# Mutating a nanobody against a bacterial YCII-related protein

The surface this nanobody covers on its target, a bacterial YCII-related domain-containing protein, combines an acidic helical face, a neighboring loop and the edge of a β-sheet. Structures and outcomes alike are computer predictions, with no laboratory measurement behind them.

Target: MPQYAVVAYDYTDAEALDRRLANREAHLAGVRALAQEGCFLSGGAILDDNGKMVGSSAHFQFADRQALEAWLEIEPYMTGRVWERVDIREVKLFDPST

Starting nanobody: QVQLVESGGGSVQPGESLRLSCQASGRISNLYSMAWYRQAPGKQRELVARITINGPQIYGDSAWGRFTISRDNTRNTVYLQMTSLNVEDTAVYYCNGRRPPPPWAPEEDNYWGRGTQVTVSS

In silico complex, binder last:
């Protein structure tokens, strides 16, 4: 199954963190559902020098790139204007257990 | 019901810039996002960039921070600004429009333009 790195950057306006907090429950619920299906592999918040959340970095696997794109379009951080920009790159993750 | 018309393609030398435009017309009230895809000969069509109606942007790995998608809602037009072009960017570039799949009906609702050729050669 193809693997993808997703690096997202938050909006930087004064209300951006409030939108992140407002959408966090729905975002985490979606990520947990993907983890149960084996589609979410790892991830977390990107922090600035002061420890403030300013983005997200995650690894996914999907049947194809279109499946990832479809999920991103309805992702709560996309629809809620938390992430301003998302970069996708196909990757091959090292599995240290092998 | 939705027509998408691309423009701005052409031939350029490596390192140069192009701006592509896609104008939407027809029943566009339900379009959730618009995007640029590209297809080089012998390759699968791939996402270059997508912009949703409320602003967030998604970039594929072909963009490499060199391309920027933007939108003019008053003209129903989406742009792709391409800079630092190289020969691997040679492709037909397609405009795409999507309606959001409602949770109960995730059927395809994609609209495609006819494409515009971008050729990068010395």
């Amino acid at each position: 199954m193809p693997q993808y790195a997703v690096v997202a950057y938050d909006y930087t306006d004064a209300e951006a963190l409030d939108r992140r907090l407002a959408n966090r429950e729905a975002h985490l619920a979606g990520v947990r559902a993907l983890a149960q299906e084996g589609c979410f592999l790892s991830g977390g918040a990107i922090l600035d020098d002061n420890g403030k959340m300013v983005g997200s970095s995650a690894h996914f696997q999907f049947a194809d790139r279109q499946a990832l794109e479809a999920w991103l379009e309805i992702e709560p951080y996309m629809t809620g204007r938390v992430w301003e920009r998302v970069d996708i790159r196909e990757v091959k993750l090292f599995d240290p257990s092998t | 019901q939705v027509q998408l018309v691309e423009s701005g393609g052409g031939s350029v030398q490596p390192g140069e810039s192009l701006r592509l435009s896609c104008q939407a017309s027809g029943r566009i009230s339900n379009l959730y996002s618009m995007a640029w895809y590209r297809q080089a000969p012998g390759k699968q069509r791939e996402l270059v960039a997508r912009i949703t109606i409320n602003g967030p942007q998604i970039y594929g790995d072909s963009a490499w921070g060199r391309f920027t998608i933007s939108r003019d809602n008053t003209r129903n037009t989406v742009y792709l600004q391409m800079t630092s072009l190289n020969v691997e960017d040679t492709a037909v570039y397609y405009c795409n429009g999507r309606r959001p799949p409602p949770p109960w009906a995730p059927e395809e609702d994609n609209y495609w333009g006819r494409g515009t050729q971008v050729t990068v050669s010395s």

Numbering is sequential along each chain rather than by an antibody scheme. Initially, binder Q57, Y59 and D61 pair backbone to backbone with the target's E84–I88 strand, while binder Y32, S33, R50 and R98 surround target E73. Every mutation is in the binder, made on and compared with the reference, the best design so far.

## P102L

Problem: What happens when leucine replaces a proline in CDR3, the third binding loop?

Solution: The variant is predicted to bind better and becomes the reference. Neither residue contacts the target consistently, so contacts do not explain the gain.

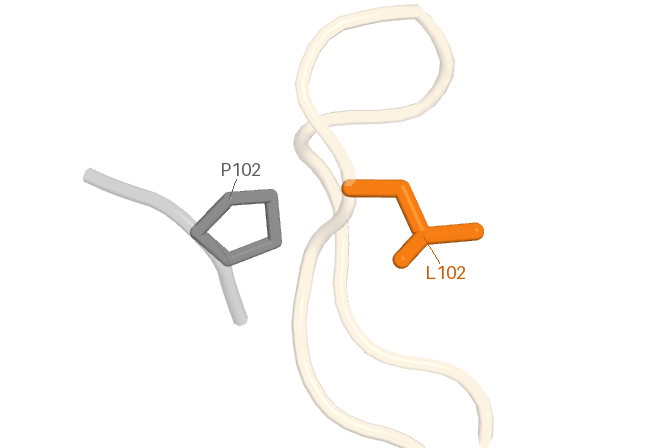
P102L, with the old binder laid onto the new pose and no target residue near enough to draw; close-ups show old side chains gray, new ones orange and target residues blue. These views use one predicted model apiece and draw its polar contacts as dashes; only those that persist from model to model count as bonds in the text.

## G55P

Problem: How does proline fare in place of this CDR2 glycine?

Solution: Predicted binding is much worse. Glycine only grazes target Y11, R81 and E84, yet with proline no reliable binding arrangement emerges. The turn probably needs a backbone shape or a tight fit that proline's ring prevents.

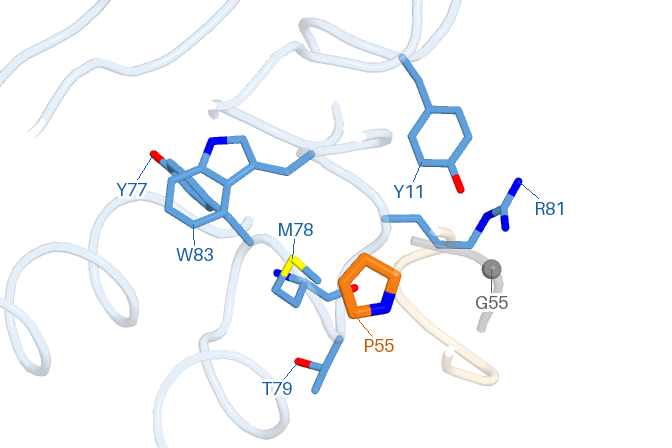
G55P laid onto the earlier design's pose, near target Y11, M78, T79 and R81.

## T52L

Problem: What does a larger, nonpolar side chain do here in CDR2?

Solution: This variant is expected to bind better and is kept. Threonine only brushes target E73 and M78, whereas leucine rests against both, plausibly covering methionine and the carbon stem of glutamate. Binder N54 also gains a hydrogen bond to the target's M78 backbone.

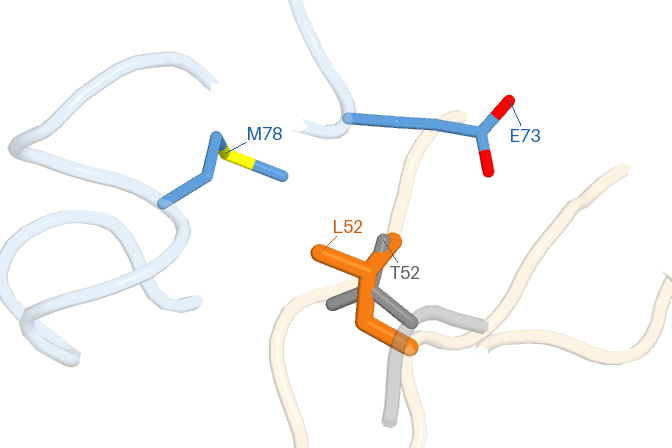
T52L beside target E73 and M78.

## R99L

Problem: Does removing this CDR3 charge matter?

Solution: Predicted binding is about the same, so R99 stays. Neither side chain holds a contact with the target, and a hydrogen bond gained between binder Y32 and the target's E73 backbone brings no clear benefit.

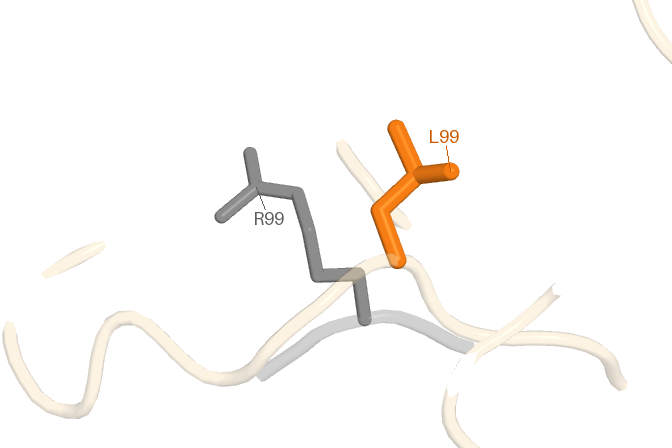
R99L, with no target residue near enough to draw.

## N54D

Problem: What follows from turning this CDR2 amide into an acid?

Solution: The variant is predicted to bind worse. Aspartate keeps the contacts with target R81 but loses asparagine's hydrogen bonds to the backbone of target M78 and T79. The likely reason is that asparagine can donate hydrogen bonds to backbone carbonyls, while charged aspartate cannot. Binder S33 also loses its bond to target E73.

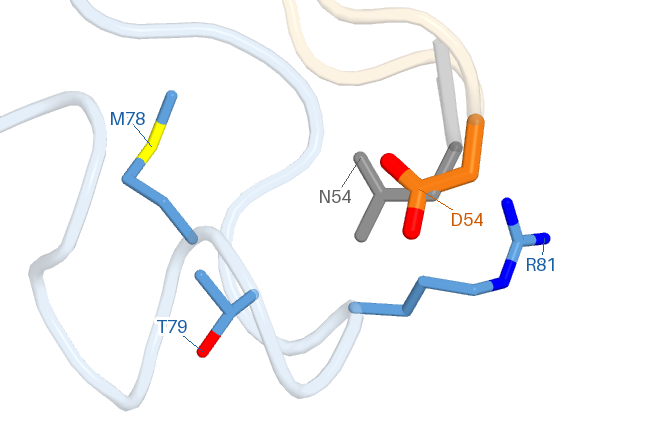
N54D beside target M78, T79 and R81.

## R98L

Problem: Can leucine stand in for this CDR3 arginine?

Solution: Modelled binding gets worse. Arginine lies against target E73 and forms a salt bridge with it, while leucine makes no lasting contact. Binder R50 also stops packing against that glutamate. The shorter, neutral side chain seems ill suited to this acidic spot.

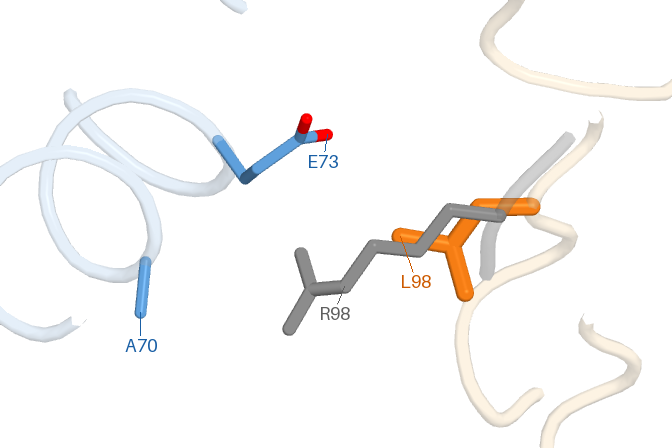
R98L near target A70 and E73.

## P100R

Problem: What if another CDR3 proline becomes arginine?

Solution: The variant is predicted to bind better and takes over as reference. Proline leans on target E73, whereas arginine has no stable partner. Binder L102, however, now meets target A70 and hydrogen-bonds through its backbone to E73, and binder Y32 bonds to that glutamate's backbone. Binder S33 and Y37 lose hydrogen bonds to target E73 and E69, respectively, and binder R50 loses its packing against E73. The benefit may come from CDR3 settling differently on the helix.

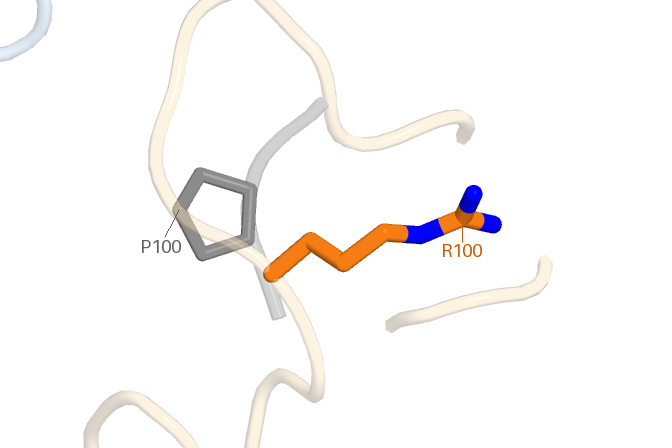
P100R, with the old binder laid onto the new pose and no target residue near enough to draw.

## R98M

Problem: How does long, flexible methionine compare with this CDR3 arginine?

Solution: Binding is predicted to be worse. The salt bridge to target E73 disappears and methionine finds no replacement contact, suggesting that length without charge is insufficient.

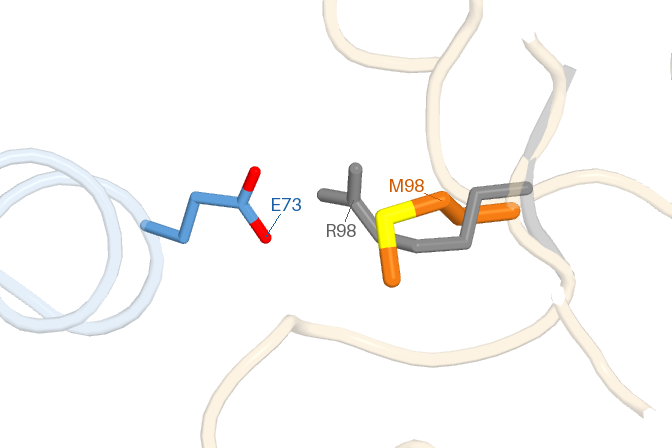
R98M near target E73.

## E108K

Problem: What does reversing this CDR3 charge do?

Solution: The prediction hardly changes, and E108 remains. Neither residue engages the target steadily. Binder P103 gains contact with target I74, without a clear payoff.

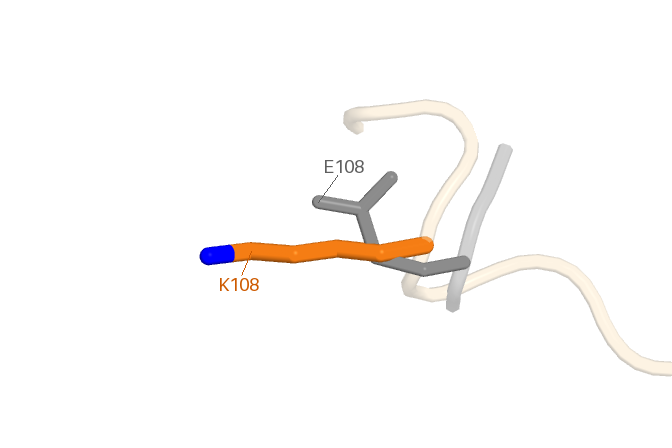
E108K, with no target residue near enough to draw.

## N110Q

Problem: Does lengthening this CDR3 amide matter?

Solution: The variant is expected to bind about as well and is set aside. Neither amide has a regular target partner, so the extra carbon presumably has little to act on.

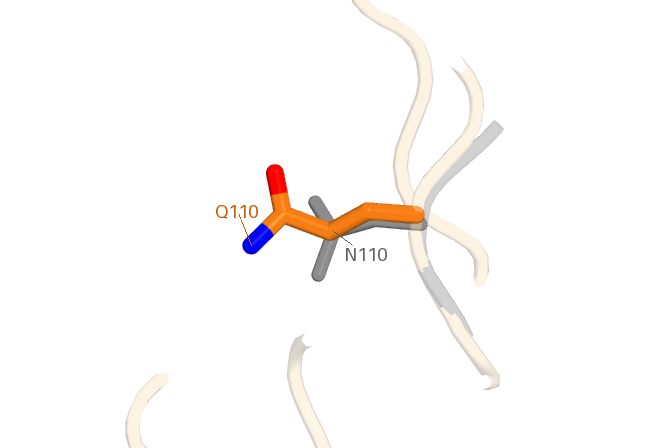
N110Q, with no target residue near enough to draw.

## L52E

Problem: How does glutamate fare at this CDR2 position?

Solution: The variant is predicted to bind much worse. Leucine rests against target E73, but with glutamate the complex has no dependable arrangement. Placing one negative charge beside another probably causes repulsion.

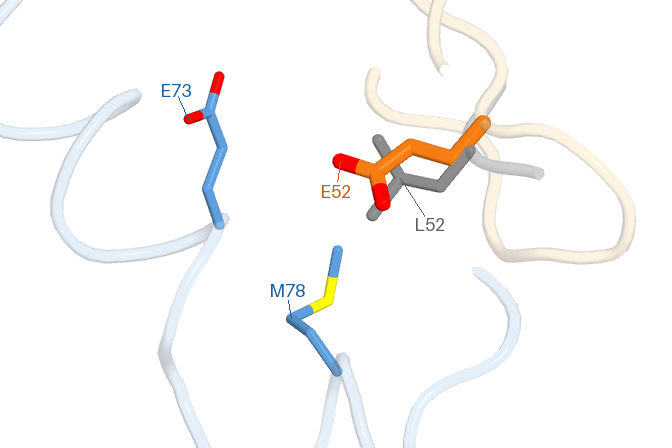
L52E near target E73 and M78.

## L52N

Problem: What about asparagine, uncharged and close to leucine in size?

Solution: Predicted binding is again much worse. Asparagine gives up the packing against target E73 and only skims M78. Binder Y32 also loses its packing against target E73, and binder N54 its bond to the target's M78 backbone. Repulsion therefore cannot be the whole story at this position, which appears to want nonpolar surface, some of which even the original threonine offers.

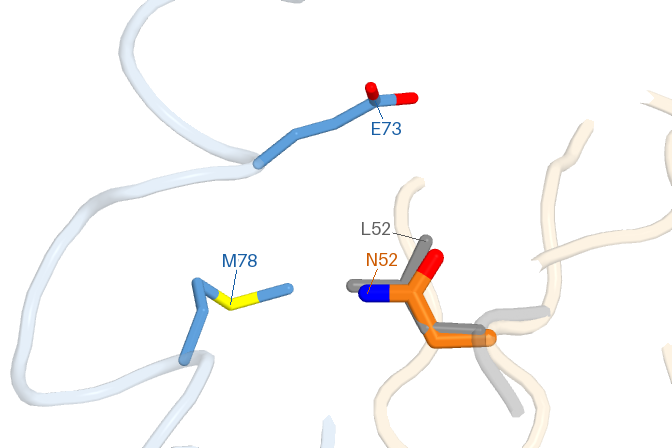
L52N near target E73 and M78.

## P106S

Problem: What happens when serine replaces a proline further along CDR3?

Solution: This variant is computed to bind better and becomes the reference. Neither residue touches the target consistently. Binder P103 gains contact with target I74, while binder I58 leaves target L72. A freer loop may help, but E108K gains the same I74 contact without improving, so the cause is unclear.

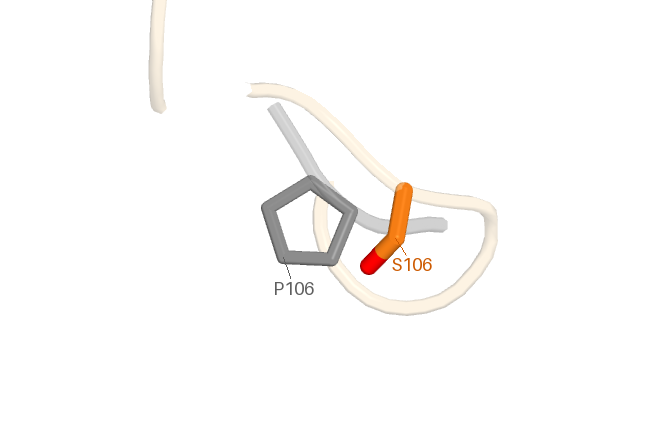
P106S, with no target residue near enough to draw.

## L102A

Problem: What does trimming this CDR3 leucine to alanine do?

Solution: Predicted binding stays about level, and leucine is retained. Alanine loses the packing against target E69 and E73 but keeps the A70 contact and the backbone hydrogen bond to E73. Elsewhere, binder R50 loses its salt bridge to target E69, while binder L47, L52 and I58 gain packing. Leucine's bulk seems dispensable, so the earlier gain may owe more to removing proline, whose backbone cannot donate a hydrogen bond.

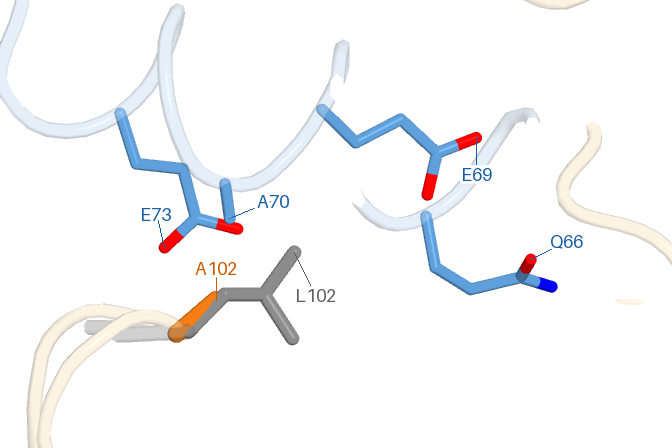
L102A near target Q66, E69, A70 and E73.

## Y32T

Problem: Can threonine replace this CDR1 aromatic ring?

Solution: The variant is expected to bind similarly, so Y32 stays. Tyrosine covers target E73 and bonds to its backbone, while threonine does neither. The salt bridge from binder R50 to target E69 also goes, as does binder L102's packing against target E73. New packing of binder L52 and I58 against target M78 and L72, respectively, may compensate.

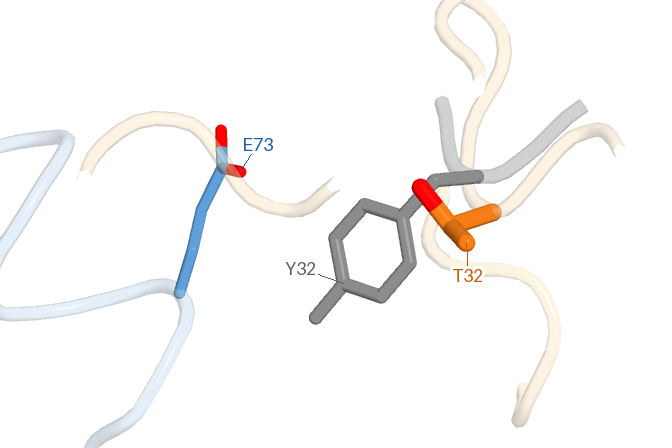
Y32T near target E73.

## R50Y

Problem: What results from exchanging this CDR2 arginine for tyrosine?

Solution: The variant is predicted to bind worse. Tyrosine lies against target E69 and E73 and hydrogen-bonds to E73, but forfeits the salt bridge to E69. Binder W64 also loses contact with target I88. Since L102A and Y32T lose that bridge harmlessly, the cost may lie in removing positive charge near the glutamates or in accommodating the ring.

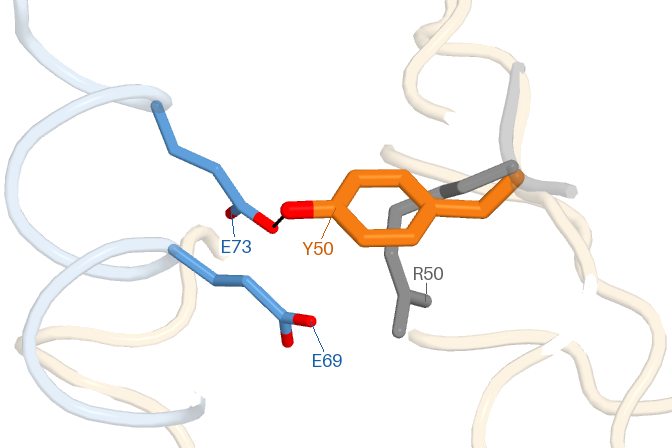
R50Y beside target E69 and E73.

## R98M with P106S present

Problem: How does methionine fare here now that CDR3 carries S106?

Solution: Once more, predicted binding is worse. Methionine makes no lasting contact, and the salt bridge to target E73 is lost, along with that from binder R50 to target E69. Binder I58 regains target L72, apparently too little to compensate.

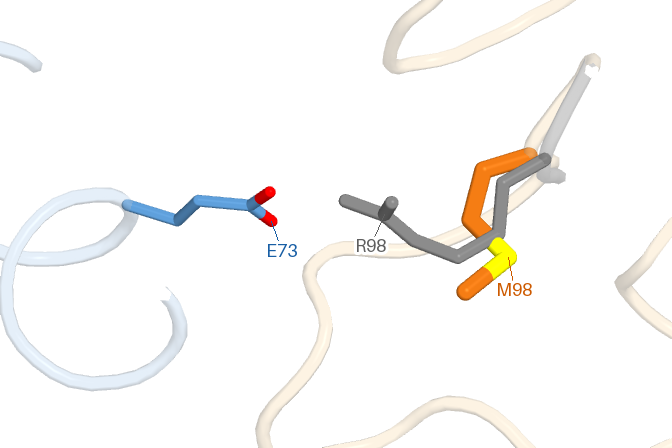
R98M near target E73.

## What this target wants

The best design carries T52L/P100R/P102L/P106S. It is predicted to bind much better than the starting nanobody, with a confidently modelled interface.

Final nanobody: QVQLVESGGGSVQPGESLRLSCQASGRISNLYSMAWYRQAPGKQRELVARILINGPQIYGDSAWGRFTISRDNTRNTVYLQMTSLNVEDTAVYYCNGRRRPLPWASEEDNYWGRGTQVTVSS

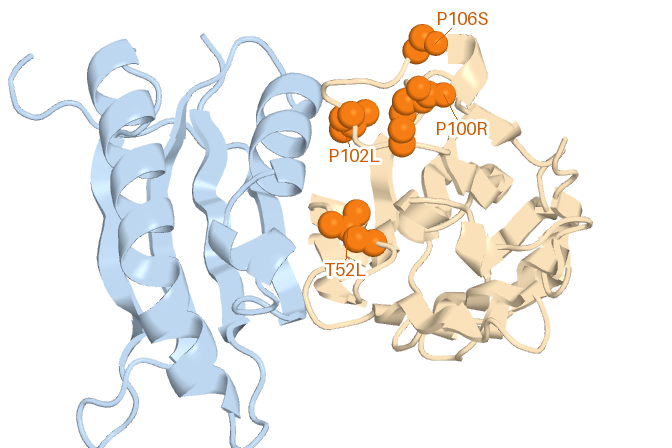
The whole final complex, with the target pale blue, the binder pale orange and side chains that differ from the start as orange spheres.

Along the target's E84–R89 strand, the modelled interface rests on backbone pairing by binder Q57, Y59 and D61. Binder I58 adds nonpolar packing against target M78 and I88, and binder W64 against target V7 and D87–R89. These positions are never mutated, so their side-chain preferences remain untested.

At the acidic helix, the predictions favor arginine at binder positions 98 and 50, facing target E73 and E69. Beside them they favor nonpolar leucine at 52, a hydrogen-bond donor at 54 for the backbone around target M78, and glycine at 55. In CDR3, which lies over target A70, E73 and I74, they favor the replacements for proline at 100, 102 and 106, probably through loop shape. Binder positions 32, 99, 108 and 110 tolerate the changes tried, and alanine serves about as well as leucine at 102.

The predictions argue against glutamate or asparagine at binder position 52, aspartate at 54, proline at 55, and neutral replacements for the arginines at 50 and 98.